# A nanobody against CutA, edit by edit

The target is the divalent-cation tolerance protein CutA from Burkholderiaceae.

Target sequence: MGRQREAGSPVWRATDADAVWVVCTTLPSEAEAQRLARLILEARVAACVNCGAPSRSEYWWEDRLETAQEWPLMIKTTAGRYAALETLIMAHHPYDVPEILALPVAAGAAAYLDWVRVTCDPHSAGE

Starting nanobody, numbered sequentially rather than by an antibody scheme: EVQLVESGGGVVQPGGSLRLSCVASRIIVSRRIMAWYRQTPGNQRDWLATIKRSGNTYYADSVKGRFTVSRDNAKNTVYLQMNSLRPEDTALYYCRDNRRDYWGQGTLVTVSS

Modelled complex:
Amino acid sequence: MGRQREAGSPVWRATDADAVWVVCTTLPSEAEAQRLARLILEARVAACVNCGAPSRSEYWWEDRLETAQEWPLMIKTTAGRYAALETLIMAHHPYDVPEILALPVAAGAAAYLDWVRVTCDPHSAGE
Amino acid sequence: EVQLVESGGGVVQPGGSLRLSCVASRIIVSRRIMAWYRQTPGNQRDWLATIKRSGNTYYADSVKGRFTVSRDNAKNTVYLQMNSLRPEDTALYYCRDNRRDYWGQGTLVTVSS
């Protein structure tokens, strides 16, 4: 994220700090996924972490197609908390190059989005 | 083909220690993310410990402080030092190339009083 424009380039946008984002990552085991989810929630850098059923990943590695079973995490947070979230994931993720992708939420139920914003507000952690 | 061979399992009393070894062929363990898992009958394999290429290590809460993962790059070997063993640590122990589905055959650890 940042500010950079060129003719014909993809539009980038500054989003406000309260924009709700879903951040996706994958872990090599259920236990490692649960551990990371707990660390994320205890650090108050997300409102909710959903650990999904395991999936089969296929990917290129050193010119070979590899497969692995992975556990996805969907992390509900805000744009303003994302940098802290990414830092925490990088510090505790078992992969050297983990998947960390942020997806802005285009629409959602107002009460749920408000809950995410309040839960991720650093001032609410002081109470 | 990648092969991982675990050894060092055996029978030990509660409170005892064991050191498991995982010797790898056709991969270089220092260039991989390596992990230890264990399995009891009728259950899925449980993750225990991971060592990243950087040397950083991560542990499941159930073994943190008692187990230590390490490696010897010259021997292309990953180790699991297990201290303060408990009966619930009885299981078949596997090492894994943790980004991929390459597993060893397992080594049995029995902790019995």

All structures and changes in binding described here are computed predictions, not measurements.

## Round 1: Asparagine at 100, valine at 102

Asparagine in place of Arg100 and valine in place of Tyr102, both in the binder's CDR3, are predicted to impair binding. Arg100 packs against the target's Glu66 and forms a salt bridge with it, while Tyr102 only grazes that residue. The variant has no reliable pose. Losing the charge pair is a plausible cause, but the two edits cannot be separated.

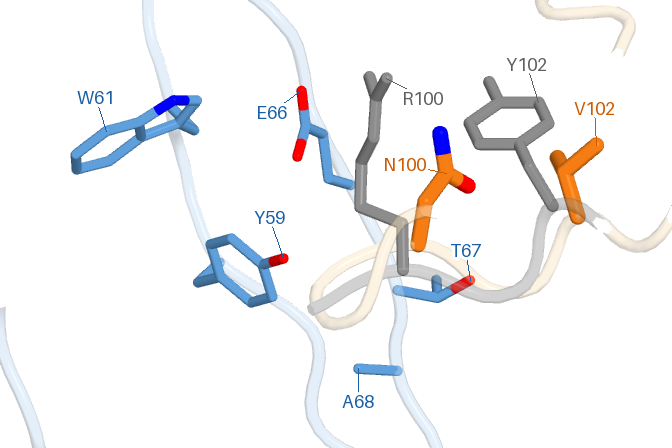
Asparagine in place of Arg100 and valine in place of Tyr102 near target Glu66 and Ala68, with old side chains gray, new ones orange and target residues blue. Here and below, any dashes link polar atoms that lie close in one sampled model; the text follows the consensus of the predictions, so the two can differ.

## Round 2: Arginine at 59

Arginine in place of the binder's Tyr59, in CDR2, leaves predicted binding about the same. Either side chain merely brushes the target's Arg35. Elsewhere, binder Arg99 trades hydrogen bonds to target Tyr59 and Val97 for a salt bridge with Glu70, and binder Asp101 leaves target Ala68. The starting design remains the running best.

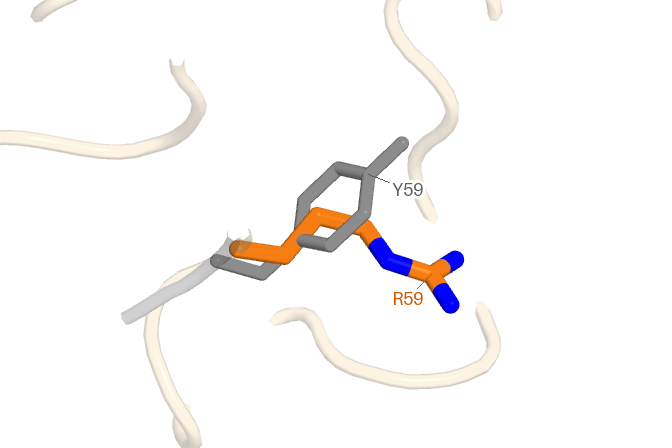
Arginine in place of binder Tyr59, with no target residue near enough to be drawn.

## Round 3: Tyrosine at 99

Tyrosine in place of Arg99, in CDR3, is predicted to impair binding. The arginine lies against the target's Tyr59 and Tyr95, hydrogen-bonds to the backbone of Val97, and bonds to that Tyr59 through its own backbone. No dependable pose emerges with tyrosine, suggesting that a ring cannot stand in for a flexible, positively charged chain here.

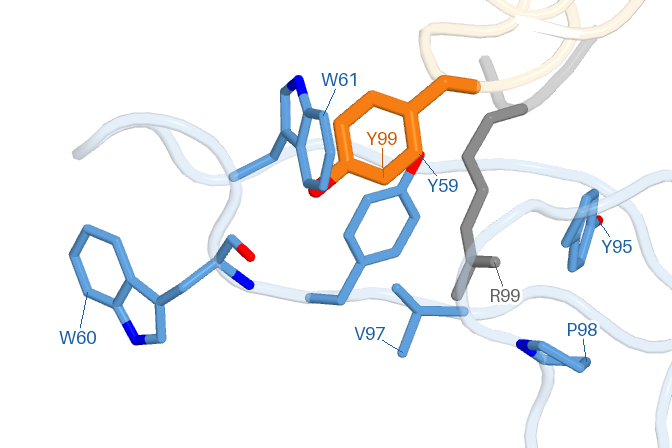
Tyrosine in place of Arg99, laid onto the earlier pose beside target Tyr59, Tyr95 and Val97.

## Round 4: Leucine at 52

With leucine in place of Lys52, in CDR2, the prediction is impaired binding. Lysine packs on Pro94 in a target loop and hydrogen-bonds to the backbone of neighbouring His93. Leucine is shorter and has no side-chain donor, which may be why the variant finds no convincing placement.

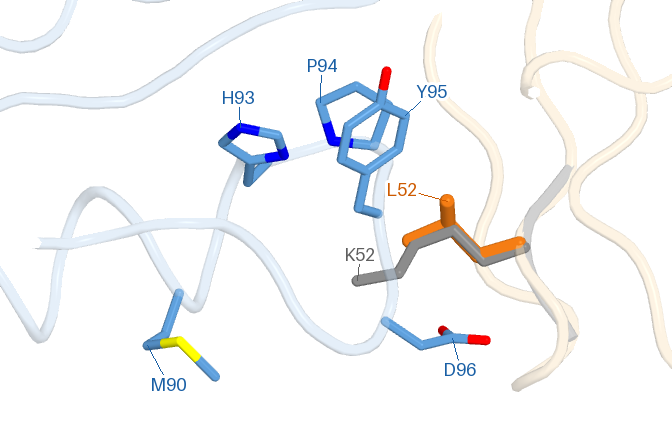
Leucine in place of Lys52, laid onto the earlier pose near target His93, Pro94 and Asp96.

## Round 5: Threonine at 33, methionine at 99

Threonine in place of Ile33, in CDR1, together with methionine in place of Arg99, is predicted to impair binding. Ile33 rests on the target's Pro94 and Tyr95, and threonine offers less nonpolar surface. Methionine lacks arginine's charge and side-chain donors. The pose becomes uncertain, and either edit could be responsible.

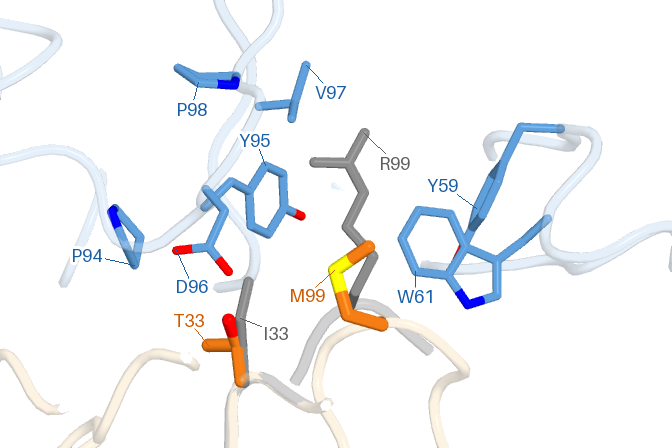
Threonine in place of Ile33 and methionine in place of Arg99, laid onto the earlier pose by target Tyr59, Pro94 and Tyr95.

## Round 6: Methionine at 99

On its own, methionine in place of Arg99 is also predicted to impair binding. No trustworthy pose is found, so a long, flexible chain seems insufficient beside the target's Tyr59 and Tyr95 without arginine's charged tip. This edit could account for the previous result, leaving the effect of Thr33 unknown.

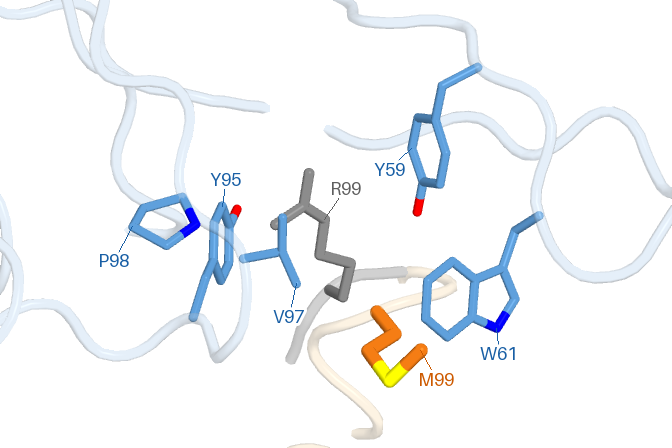
Methionine in place of Arg99, laid onto the earlier pose among target Tyr59, Tyr95 and Val97.

## Round 7: Arginine at 52

Predicted binding is essentially unchanged by arginine in place of Lys52. The binder adopts a different pose, in which arginine packs on the target's Met90 and hydrogen-bonds to the backbones of Met90, His93, Tyr95 and Asp96. Taken with the leucine result, this suggests that the position suits a long, positive donor. The extra bonds bring no net advantage, and Lys52 stays.

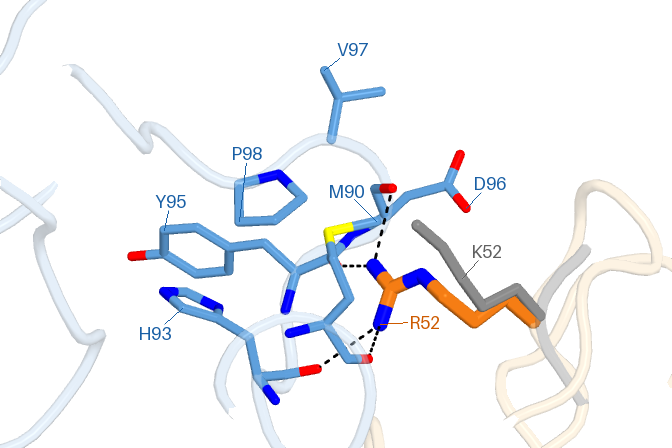
Arginine in place of Lys52, with the old binder laid onto the new pose near target Met90, His93, Tyr95 and Asp96.

## Round 8: Valine at 99, histidine at 100

Valine in place of Arg99 and histidine in place of Arg100 are together predicted to impair binding. Valine is short and nonpolar, and histidine, mostly neutral, is a poor substitute in the salt bridge to target Glu66. The complex cannot be modelled with confidence, and each edit's share is unknown.

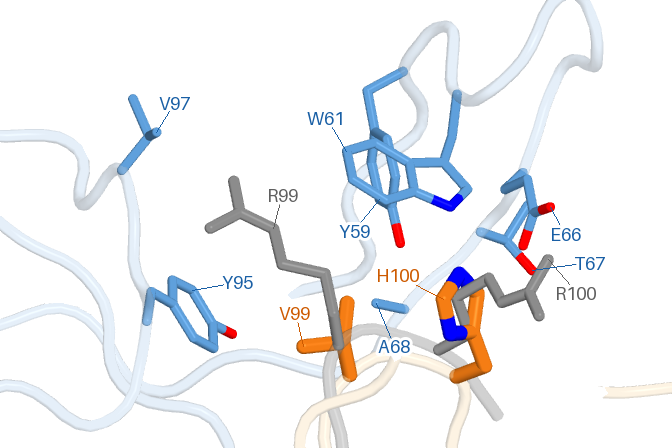
Valine in place of Arg99 and histidine in place of Arg100, near target Tyr59, Glu66 and Tyr95.

## Round 9: Glycine at 100

Glycine in place of Arg100 is predicted to impair binding. It removes the side chain that packs and pairs with target Glu66, and leaves no reliable pose. This single edit supports a role for the salt bridge, although glycine may also loosen CDR3.

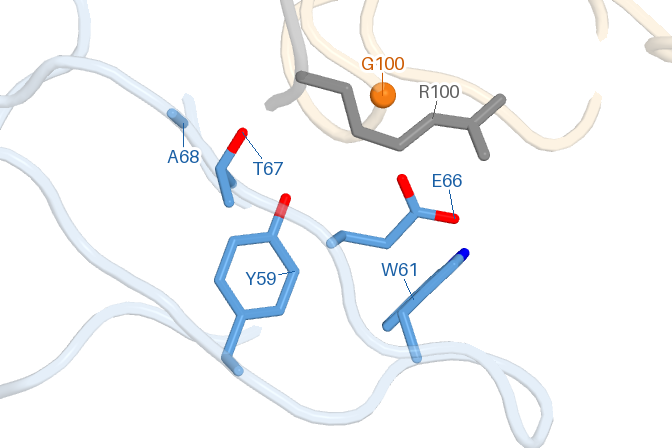
Glycine in place of Arg100, laid onto the earlier pose near target Trp61, Glu66 and Ala68.

## Round 10: Phenylalanine at 58

Phenylalanine in place of Tyr58, in CDR2, is predicted to improve binding. The ring still packs on the target's helical residues Arg35 and His92, but the hydrogen bond to the backbone of Ala91 goes with the hydroxyl. Binder Asp101 also loses touch with target Ala68. Lost contacts do not explain a gain; perhaps the hydroxyl costs more to bury than its bond repays. This variant becomes the running best.

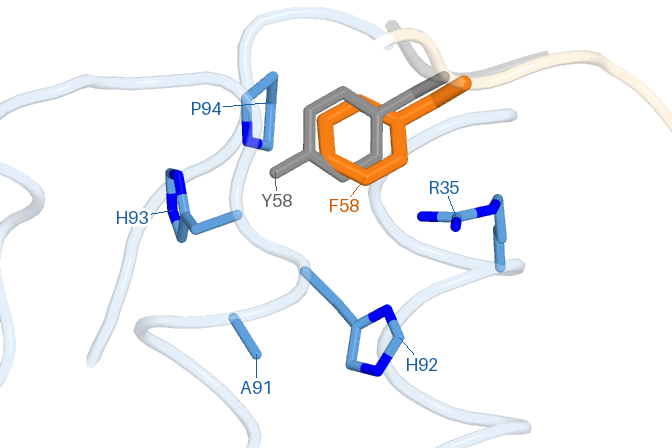
Phenylalanine in place of Tyr58, beside target Arg35, Ala91 and His92.

## Round 11: Isoleucine at 53

Isoleucine in place of Arg53, in CDR2, is predicted to improve binding greatly. Arginine packs on the target's Asp96 and forms a salt bridge with it. Isoleucine keeps the packing and hydrogen-bonds to Asp96 through its backbone, while binder Ser54 gains a similar bond and Lys52 packs on the same aspartate. The likely benefit is that CDR2 settles around Asp96, holding it with backbone groups instead of a mobile side chain.

Farther away, binder Arg32, originally paired with target Glu62, gains a salt bridge with Glu66, and Arg99 loses its hydrogen bonds to target Tyr59 and Val97. Ile53 joins Phe58 in the running best.

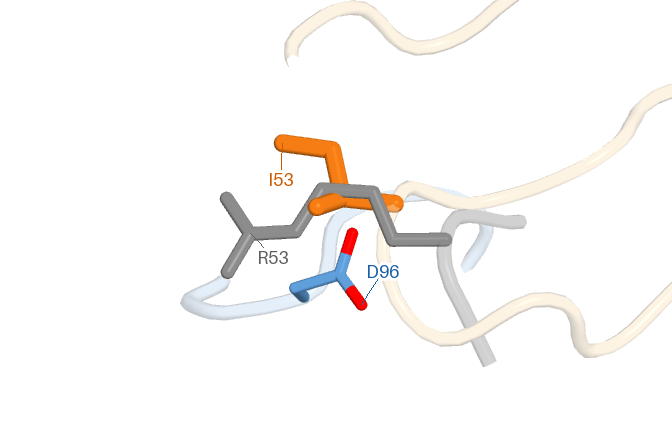
Isoleucine in place of Arg53, next to target Asp96.

## Round 12: Isoleucine at 99

Isoleucine in place of Arg99 is predicted to impair binding severely. In the running best, this arginine packs on the target's Tyr59 and Tyr95 and forms a salt bridge with Glu70. The isoleucine variant yields no credible pose. Like tyrosine and methionine, it lacks the positive charge that this aromatic and acidic site appears to favor.

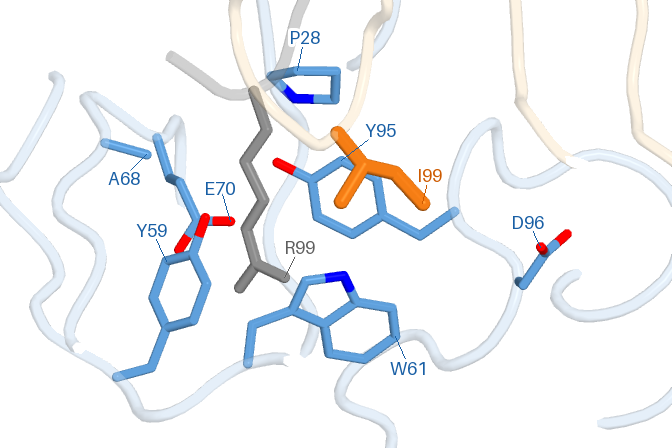
Isoleucine in place of Arg99, near target Tyr59, Glu70 and Tyr95.

## Round 13: Isoleucine at 50

A large impairment of binding is predicted for isoleucine in place of Thr50, in CDR2. Threonine hydrogen-bonds to the target's Glu32, whereas isoleucine can only pack against it and Pro94. The binder's framework Trp47 loses its own bond to Glu32 and its packing on Ala31, and Phe58 comes away from target Arg35. A bulkier, nonpolar group probably deprives the carboxylate of partners and disturbs the fit along this helix.

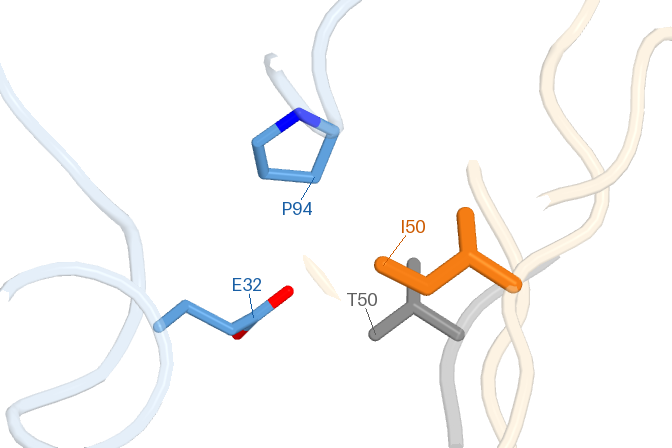
Isoleucine in place of Thr50, beside target Glu32 and Pro94.

## Round 14: Tyrosine at 58 and 99

Tyrosine in place of both Phe58 and Arg99 is predicted to impair binding sharply. In the running best, Phe58 lies against the target's Arg35 and the stretch from Ala91 to Pro94, while Arg99 pairs with Glu70. The variant has no well-defined pose. Each tyrosine has fared less well in an earlier design, so both may contribute.

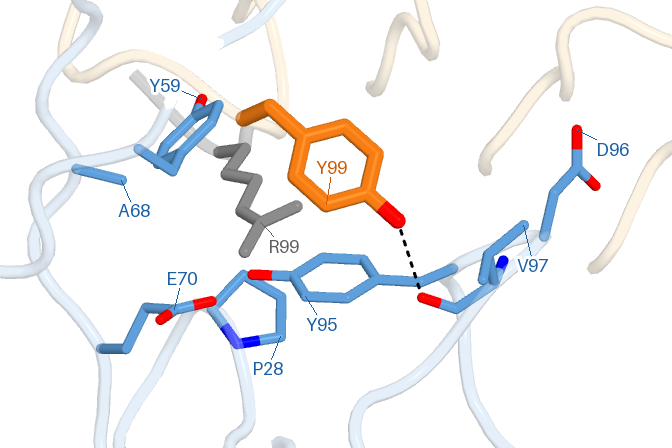
Tyrosine in place of Arg99, near target Tyr59, Glu70 and Tyr95.

## Round 15: Leucine at 32

Leucine in place of the binder's Arg32, in CDR1, is predicted to impair binding. The salt bridge to target Glu66 disappears, and leucine makes no lasting contact of its own. Arg99 also stops packing on the target's Tyr59. Reach and positive charge at this position may help to steady the neighbouring CDR3 contacts.

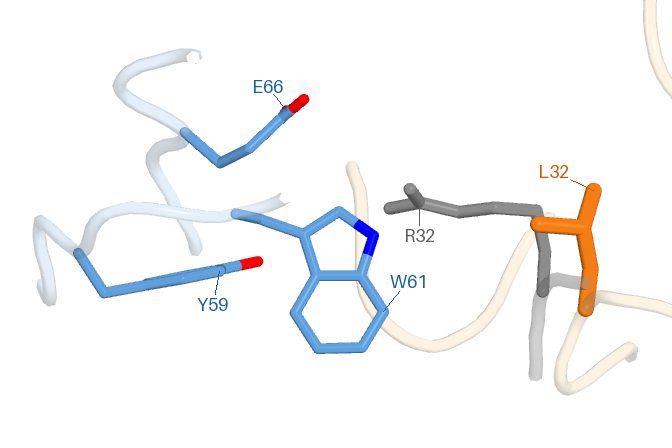
Leucine in place of binder Arg32, near target Tyr59, Trp61 and Glu66.

## Round 16: Tyrosine at 58

Tyrosine in place of Phe58, this time alone, is predicted to impair binding greatly. The restored tyrosine packs only on target Arg35, giving up Ala91, His92, His93 and Pro94. The hydroxyl seems to keep the ring from nestling against that stretch, in agreement with round 10.

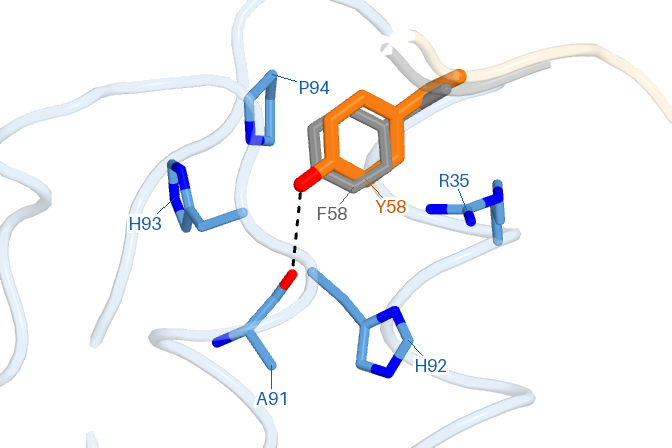
Tyrosine in place of Phe58, near target Arg35 and Ala91 through Pro94.

## Round 17: Alanine at 54, phenylalanine at 59

Alanine in place of Ser54 and phenylalanine in place of the binder's Tyr59, both in CDR2, are predicted to improve binding. Alanine drops serine's side-chain hydrogen bond to target Asp96 but keeps the backbone one. Phenylalanine, like tyrosine, scarcely reaches target Arg35.

Lys52 loses its bond to the target's His93 backbone, Phe58 leaves Ala91, and binder Arg32 comes close to the like-charged target Arg64. These contacts do not explain the gain, and neither edit can be credited alone. Both enter the running best.

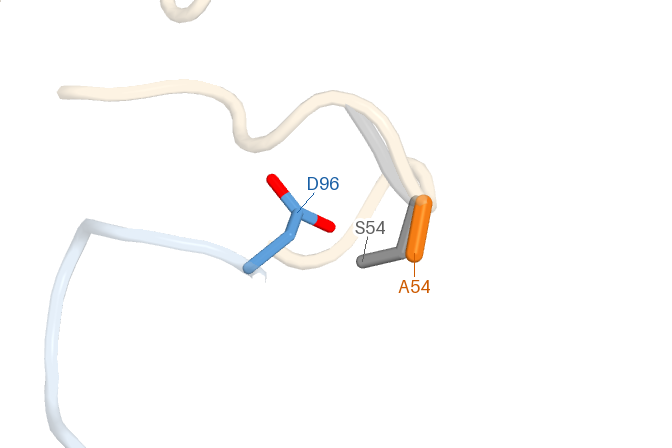
Alanine in place of Ser54, next to target Asp96.

## Round 18: Tryptophan at 53, glutamine at 54

With tryptophan in place of Ile53 and glutamine in place of Ala54, binding is predicted to be impaired. Both backbone bonds to target Asp96 persist. Tryptophan adds packing on target Trp61, glutamine packs on Asp96, and Lys52 regains its bond to the His93 backbone. The added contacts leave the decline unexplained, though one or both larger side chains may strain the loop. Neither edit is kept.

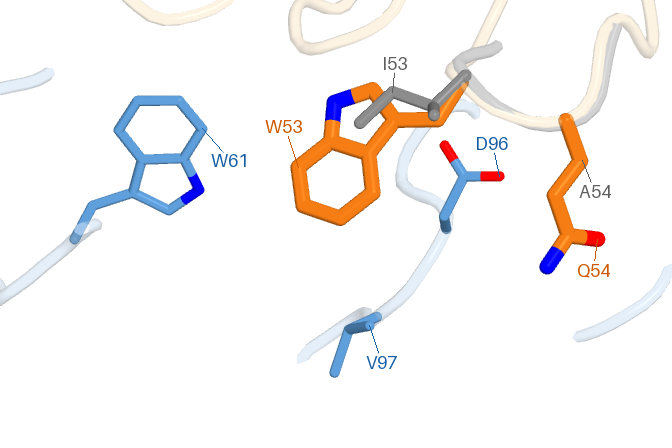
Tryptophan in place of Ile53 and glutamine in place of Ala54, near target Trp61 and Asp96.

## The final design

The best design overall comes from round 17 and carries Ile53, Ala54, Phe58 and Phe59, all in CDR2. Its interface is modelled with confidence, and it is predicted to bind far better than the starting nanobody.

Final sequence: EVQLVESGGGVVQPGGSLRLSCVASRIIVSRRIMAWYRQTPGNQRDWLATIKIAGNTFFADSVKGRFTVSRDNAKNTVYLQMNSLRPEDTALYYCRDNRRDYWGQGTLVTVSS

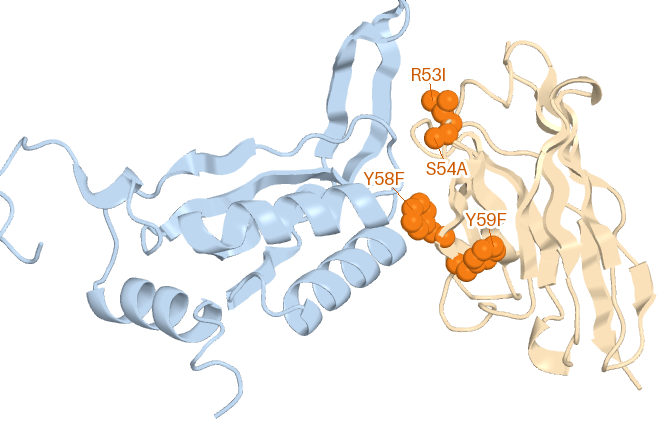
The final complex, with the target pale blue, the binder pale orange and the side chains that differ from the start as orange spheres.

## What CutA wants from a binder

The predictions favor positive charge facing the target's acidic strand residues. Binder Arg32 and Arg100 pair with Glu66, and Arg99 pairs with Glu70 while packing on the target's Tyr59 and Tyr95. Every variant that replaces one of these arginines is predicted to bind less well.

Other acidic sites favor different partners. The target's Glu32 takes hydrogen bonds from binder Trp47, Thr50 and Asn98, and position 50 appears to need a small polar side chain. Target Asp96 is best held by the backbone of positions 53 and 54, with isoleucine preferred over arginine at 53 despite the lost salt bridge. Beside them, position 52 accepts lysine or, in the starting design, arginine.

Against the target's Arg35 and His92 through Pro94, the predictions favor phenylalanine at 58. Binder Ile33 also packs on target Tyr95, and Arg96 and Asn98 contact target Pro28, though none of these three is tested alone.

The choices to avoid are uncharged residues at binder positions 32, 99 and 100, isoleucine at 50, leucine at 52, tyrosine at 58, and the bulky pairing of tryptophan and glutamine at 53 and 54.